Scientist: The target is a DUF3577 domain-containing protein from Vibrionaceae.

Target sequence: MSNNSNAYFDLHTTGFGYLNRVRKVVPKRGNPFYAVTIACLRGDDNEKTYIDCKVVGKEAMALFEQHQLDKIKFGQGQSTGSLSFVIGDLYLDTFTYPSNHASKPGQTGAALKGRLLRVKYLKVNQQVLFQSSNCEQQAA

Starting binder: GEELELTDEVKERIKAAVLEAYGIDLDKSNATFKGRYEAEEDFGNEMYFEVDVDDKELTVYLNPYYIGIMLNDQ

Computed backbone of the complex, before any changes:
């Protein structure tokens, strides 16, 4: 337990949410990787916090690859994907909308960003694709 | 701020990224770029495009630093 040189994502956020915008990201340098925006359930009713994540956990990457999640369109009238997650390195990223943005040209925006470290439960539409043996299922 | 328009330069970046991510050569395919210029409020400085490629559809998420691609082939 003592020294783990790979444990530098100490700020962890756990929860349950819905998949959005699963995509393969092609950086200018390095290999493609998966990214996903998770609509995280919070508070009561339908309150959600969106966190845009790079998929970095090796088992999480394997699930995204195995089930080709970047080839599924998630959203209203489309597929539904839900997961129980561990997100690390949560931070607030700020940016400026481009000058040709329809409603917010030149304004400052912000988005929550993180690293998807672990998927404990994964369901797409009506099929459970992964569940750890001690994970309790939540309604999707 | 940087403007993210579907210029010839941006199209070339998209073609290179699609080839790297999925092995699809858009120059050798029947590809049609369909513009969507709105970044989603919660997701950062991105433009969204749809590209019809033969009998498939790509969704492309473009910002100044990377290209994200979703291939809908189902």
């Amino acid at each position: 337990m003592s020294n783990n040189s790979n444990a530098y994502f100490d700020l962890h956020t756990t929860g349950f949410g819905y998949l959005n915008r699963v995509r393969k990201v092609v950086p200018k340098r390095g290999n493609p990787f998966y990214a996903v925006t998770i609509a995280c359930l919070r508070g009561d009713d339908n309150e959600k916090t969106y966190i845009d994540c790079k998929v970095v956990g090796k088992e999480a990457m394997a699930l995204f690859e195995q089930h080709q999640l970047d080839k599924i369109k998630f959203g209203q009238g489309q597929s539904t994907g839900s997961l129980s997650f561990v997100i690390g390195d949560l931070y607030l990223d700020t940016f400026t909308y481009p000058s040709n943005h329809a409603s917010k040209p030149g304004q400052t925006g912000a988005a929550l960003k993180g690293r998807l470290l672990r998927v404990k439960y994964l369901k797409v539409n009506q099929q459970v694709l992964f569940q750890s043996s001690n994970c309790e299922q939540q309604a999707a | 701020g940087e403007e993210l328009e579907l210029t010839d330069e941006v199209k070339e970046r998209i073609k290179a990224a699609v080839l790297e991510a999925y092995g699809i050569d858009l120059d050798k395919s029947n590809a049609t770029f369909k513009g969507r210029y709105e970044a989603e409020e919660d997701f950062g400085n991105e433009m969204y495009f749809e590209v019809d490629v033969d009998d498939k559809e790509l969704t492309v998420y473009l910002n100044p630093y990377y290209i994200g691609i979703m291939l809908n082939d189902q």

Colleague: All structures and binding effects here come from computation, not measurement.

Scientist: The first trial is I69L. The binder's Ile69 makes a backbone hydrogen bond with target Lys24. What happens?

Colleague: The variant is predicted to bind better and becomes the parent. Leu69 keeps that bond, and binder Glu57 gains a salt bridge to target Lys73, though binder Tyr22 and Asp42 lose some packing. Leucine's shape may suit the paired strands better.

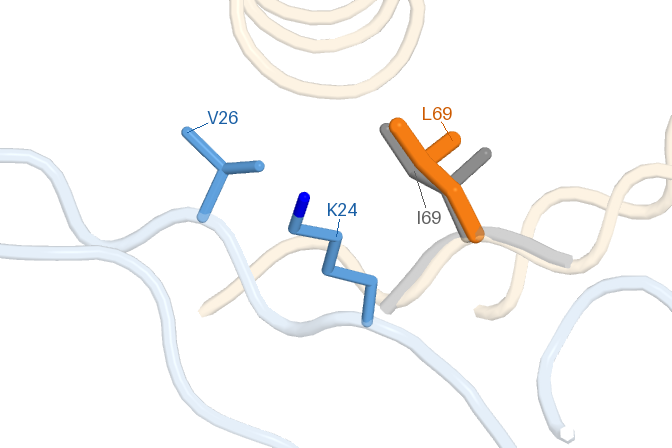
I69L beside target Lys24 and Val26, with the old side chain gray, the new one orange and target residues blue. These views use one predicted model apiece and draw its polar contacts as dashes; the text follows the consensus of the predictions, so the two can differ.

Scientist: Binder Leu71 pairs backbones with target Asp70. What about L71K?

Colleague: That scores far below the parent, with no reliable binding pose. The new positive charge may be repelled by the target's own Lys71.

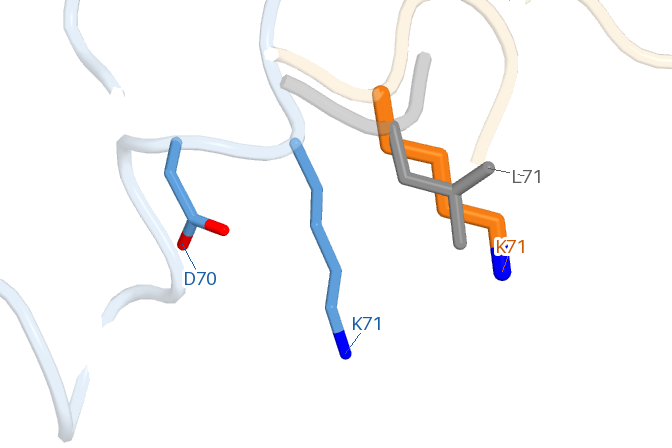
L71K with target Asp70 and Lys71.

Scientist: And M70Y, where the methionine rests against target Lys73?

Colleague: It is predicted to bind much worse, and the binder's placement becomes uncertain. A rigid ring may not fit where flexible methionine does.

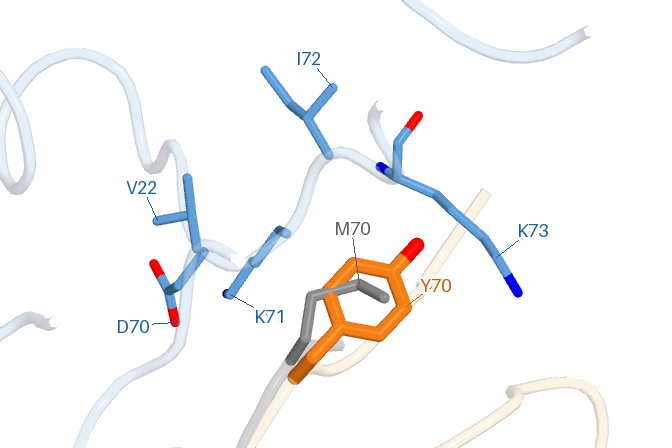
M70Y amid target Val22 and Asp70 through Lys73.

Scientist: Binder Tyr61 lies against target Arg21 and Arg23. How does Y61Q fare?

Colleague: It is expected to hurt. Glutamine touches and hydrogen-bonds to Arg23 but leaves Arg21, and binder Met70 comes off target Lys73. An aromatic face probably covers the arginines better.

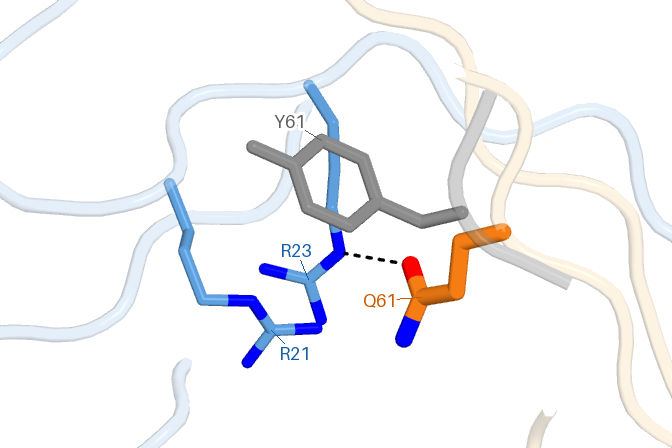
Y61Q with target Arg21 and Arg23.

Scientist: What does Y66E do to the tyrosine's contact with target Val25?

Colleague: The mutation is computed to be strongly unfavorable, leaving no dependable pose to inspect. A carboxylate is probably a poor partner for nonpolar valine.

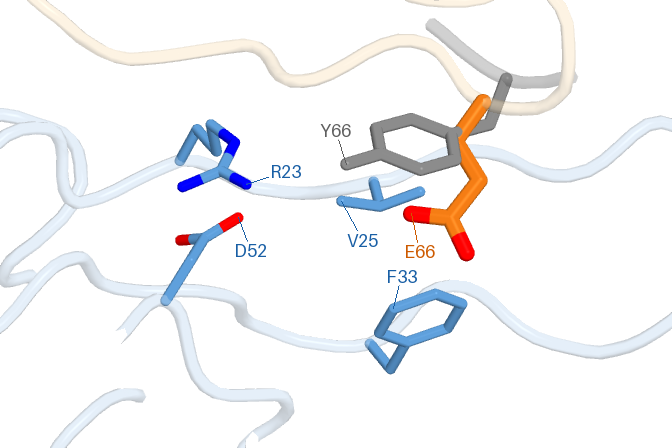
Y66E, overlaid on the parent's pose, near target Arg23, Val25, Phe33 and Asp52.

Scientist: Next is Y22K/E46K. Binder Tyr22 hydrogen-bonds to target Asp70 and touches it and Lys71, while binder Glu46 forms a salt bridge with target Arg21.

Colleague: The pair scores far below the parent, with no trustworthy pose. Lost ring packing or repulsion from Arg21 could be responsible, but this trial cannot separate them.

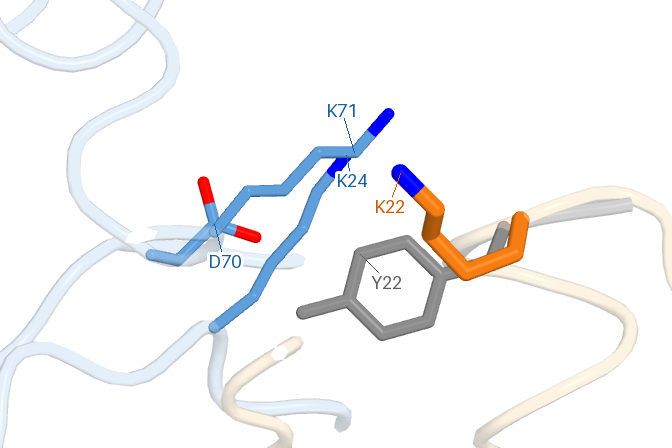
Y22K, overlaid on the parent's pose, with target Lys24, Asp70 and Lys71.

Scientist: What about F43Y/Y61W? Binder Phe43 touches target Arg21, Thr37 and Tyr50, and binder Tyr61 meets target Arg21 and Arg23.

Colleague: This variant is predicted to bind more tightly, and both mutations carry forward. Tyr43 keeps only Arg21, while Trp61 keeps both arginines. The larger ring may strengthen cation-pi interactions, but neither mutation can be credited alone.

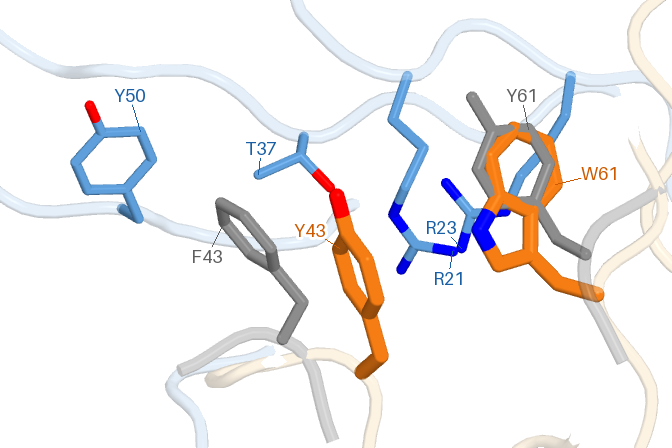
F43Y/Y61W with target Arg21, Arg23, Thr37 and Tyr50.

Scientist: And L71M, at the backbone pairing with target Asp70?

Colleague: It scores about level with the parent, so leucine stays. The pairing persists, and methionine seems an adequate nonpolar substitute.

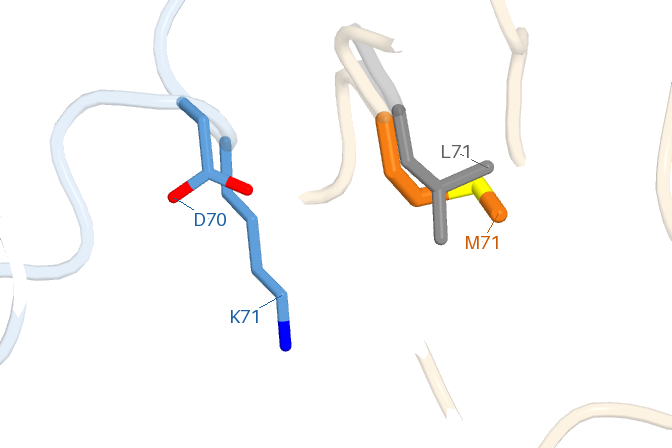
L71M beside target Asp70 and Lys71.

Scientist: Asp42, in a binder loop, only grazes target Ala110 and Ala111. What does D42N do?

Colleague: The variant is predicted to bind more weakly. Asn42 settles against target Tyr50, and binder Glu46 ends up near target Asp52. Those like charges may repel, and losing an acid may cost attraction to this basic site.

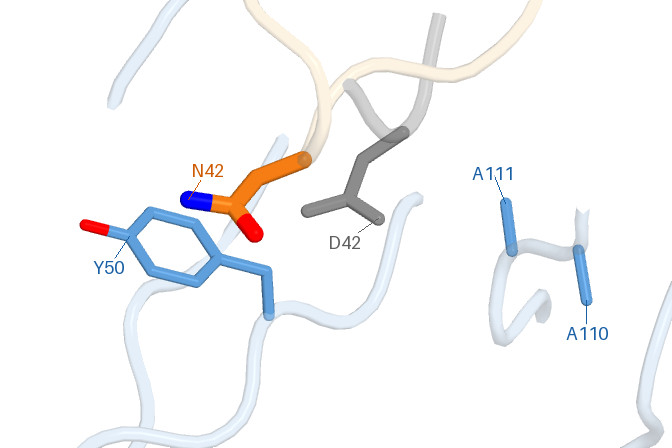
D42N with target Tyr50, Ala110 and Ala111.

Scientist: How about E2A/L69A? Binder Glu2 touches target Ala102, and binder Leu69 pairs with the backbone of target Lys24.

Colleague: Together they are expected to hurt badly. Ala69 keeps its backbone bond, but Ala2 has no lasting contact, the binder shifts, and its Tyr65 loses a backbone bond to target Lys28. Lost bulk at 69 could loosen the strand, though E2A may contribute.

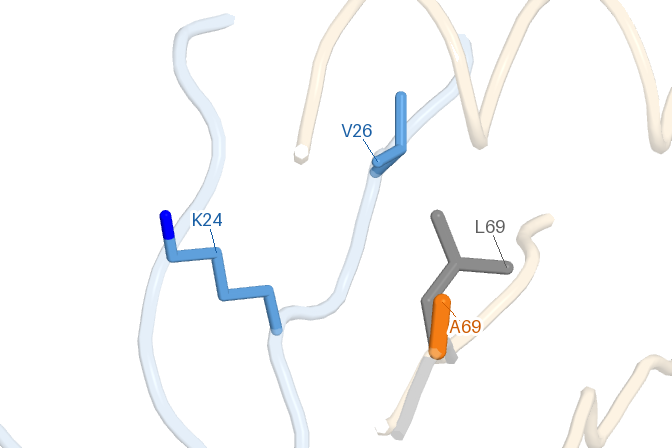
L69A near target Lys24 and Val26.

Scientist: In E41Q/Y43W, binder Glu41 starts without a consistent partner, and binder Tyr43 leans on target Arg21. What follows?

Colleague: Predicted binding is essentially unchanged, and the parent stays. Gln41 remains unengaged. Trp43 reaches target Arg21, Thr37 and Tyr50 and makes a backbone hydrogen bond to Lys113, so added contacts need not bring a benefit.

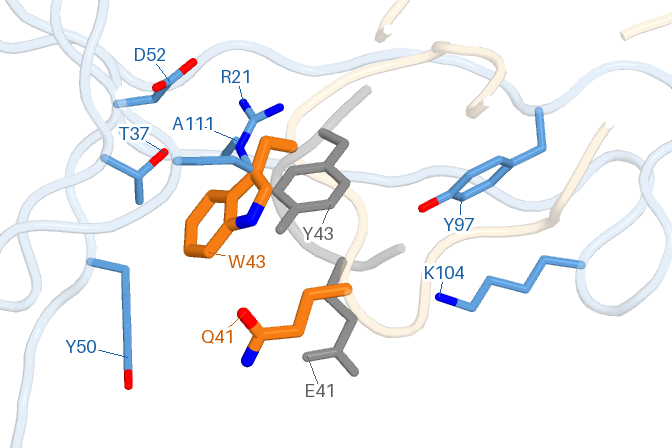
E41Q/Y43W with target residues including Arg21, Thr37, Tyr50 and Lys104.

Scientist: Along the binder's strand, Ile67 and Leu69 pair backbones with target Val26 and Lys24, respectively. How does I67Y/L69W fare?

Colleague: It is predicted to bind much worse, and no pose can be assigned reliably. Two bulky rings may crowd the paired strands, though either mutation alone could be to blame.

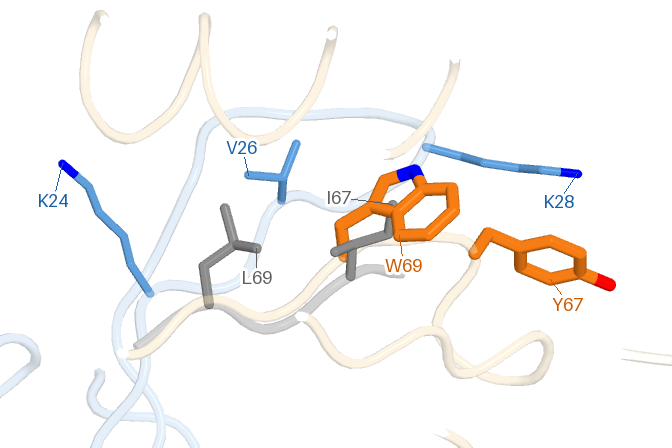
I67Y/L69W, overlaid on the parent's pose, with target Lys24, Val26 and Lys28.

Scientist: Binder Tyr37 makes no persistent contact with the target. What about Y37L?

Colleague: It is computed to be roughly neutral and is not kept. Leucine makes none either, which probably explains the indifference.

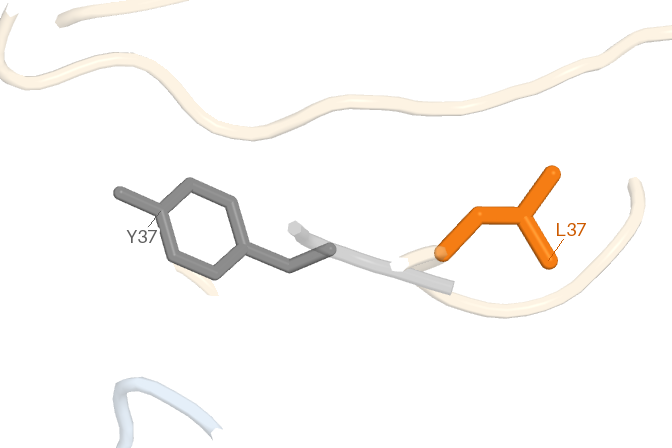
Y37L, with the old binder overlaid on the new pose and no target residue close enough to draw.

Scientist: Binder Ile67 pairs backbones with target Val26. How does I67M do?

Colleague: It scores below the parent. That pairing survives, but the one between binder Tyr65 and target Lys28 goes. Beta-branched isoleucine may hold this stretch in shape better.

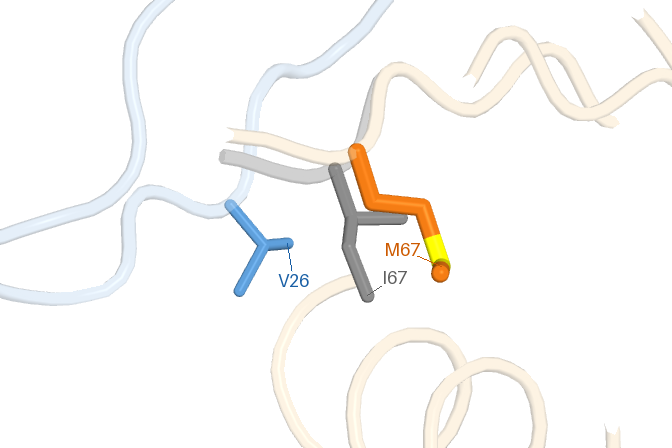
I67M beside target Val26.

Scientist: And I67E, at that same pairing with target Val26?

Colleague: It is predicted to bind far more weakly, and no convincing pose emerges. Glutamate lacks both the branching and the nonpolar surface that probably suit this spot.

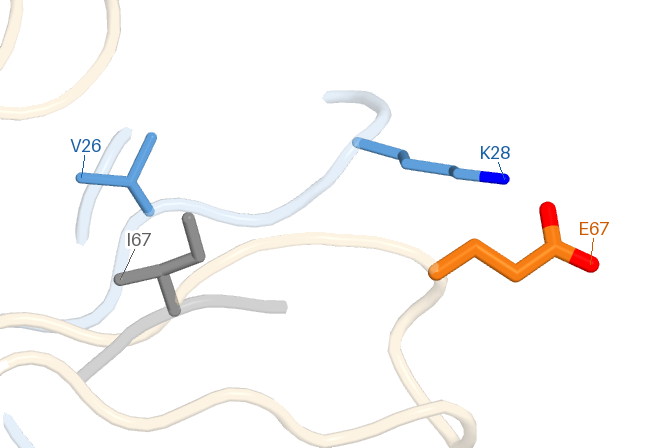
I67E, overlaid on the parent's pose, with target Val26 and Lys28.

Scientist: What does L71V do where the leucine pairs with target Asp70?

Colleague: It is computed to be very unfavorable. Valine keeps the backbone bond and even touches target Lys71, so the contacts do not explain the result. Since methionine is tolerated and lysine is not, the position may need a longer nonpolar side chain.

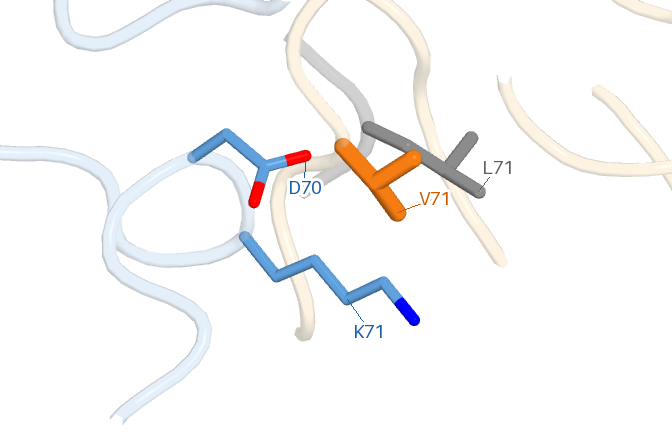
L71V with target Asp70 and Lys71.

Scientist: Ala21, in the binder's helix, touches target Lys24 and hydrogen-bonds to it through the backbone. What about A21E?

Colleague: That is expected to hurt. Glu21 forms a salt bridge with Lys24 and reaches target Val26 and Pro32, but the backbone bond disappears and binder Glu20 leaves Pro32. A small residue may let the helix sit closer.

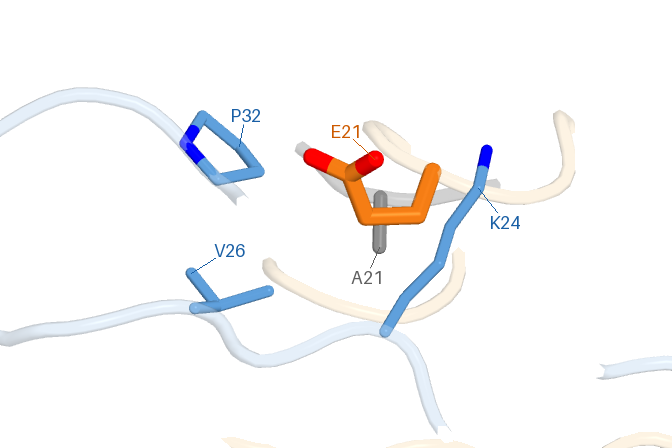
A21E with target Lys24, Val26 and Pro32.

Scientist: Binder Asn72 just brushes target Lys71 and Lys73. What does N72V do?

Colleague: It scores above the parent and is kept. Val72 rests against Lys73, probably along the lysine's hydrocarbon stem, and valine's preference for strands may also help.

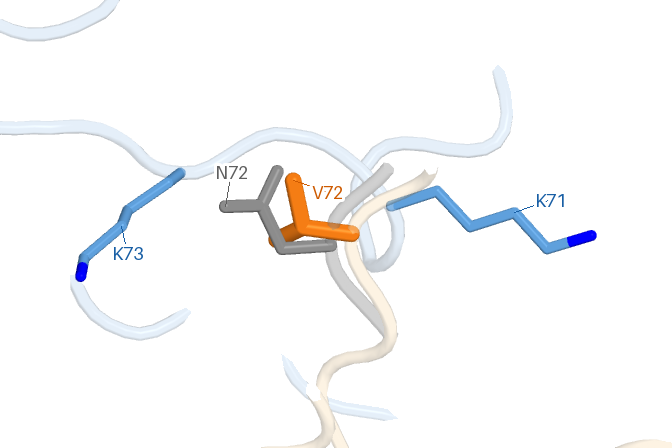
N72V beside target Lys71 and Lys73.

Scientist: Which design is best overall?

Colleague: The one carrying F43Y/Y61W/I69L/N72V, which is predicted to bind far better than the start, with a confidently modelled interface.

Final binder: GEELELTDEVKERIKAAVLEAYGIDLDKSNATFKGRYEAEEDYGNEMYFEVDVDDKELTVWLNPYYIGLMLVDQ

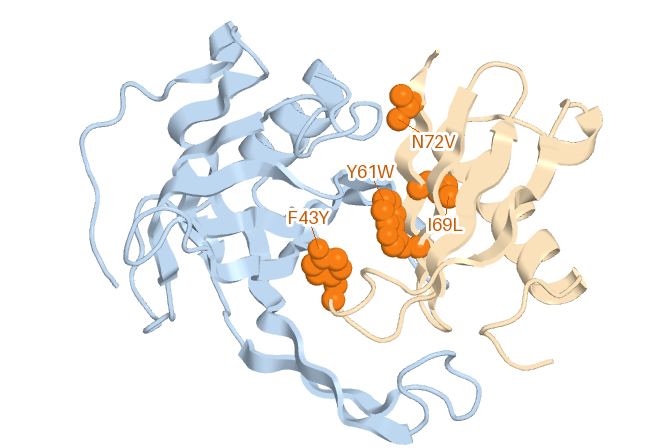
The whole final complex, with the target pale blue, the binder pale orange and side chains that differ from the start as orange spheres.

Scientist: So what does this target want from a binder?

Colleague: The predictions favor a binder strand whose residues 67, 69 and 71 pair backbones with target Val26, Lys24 and Asp70, extended by binder Tyr65 pairing with target Lys28. Side chains matter even there: isoleucine suits 67, leucine 69, and leucine or methionine 71. Alongside them, binder Tyr66 covers target Val25, and binder Met70 and Val72 meet target Lys73.

Around target Arg21 and Arg23, they favor aromatics at binder positions 43 and 61, with Asp42 and probably Glu46 left acidic. The binder's helix does best with small Ala21 and probably Tyr22.

They argue against glutamate at binder positions 66 and 67, tyrosine at 70, and lysine or valine at 71. Very small or very large residues at 69 also look risky, though that evidence comes only from paired mutations.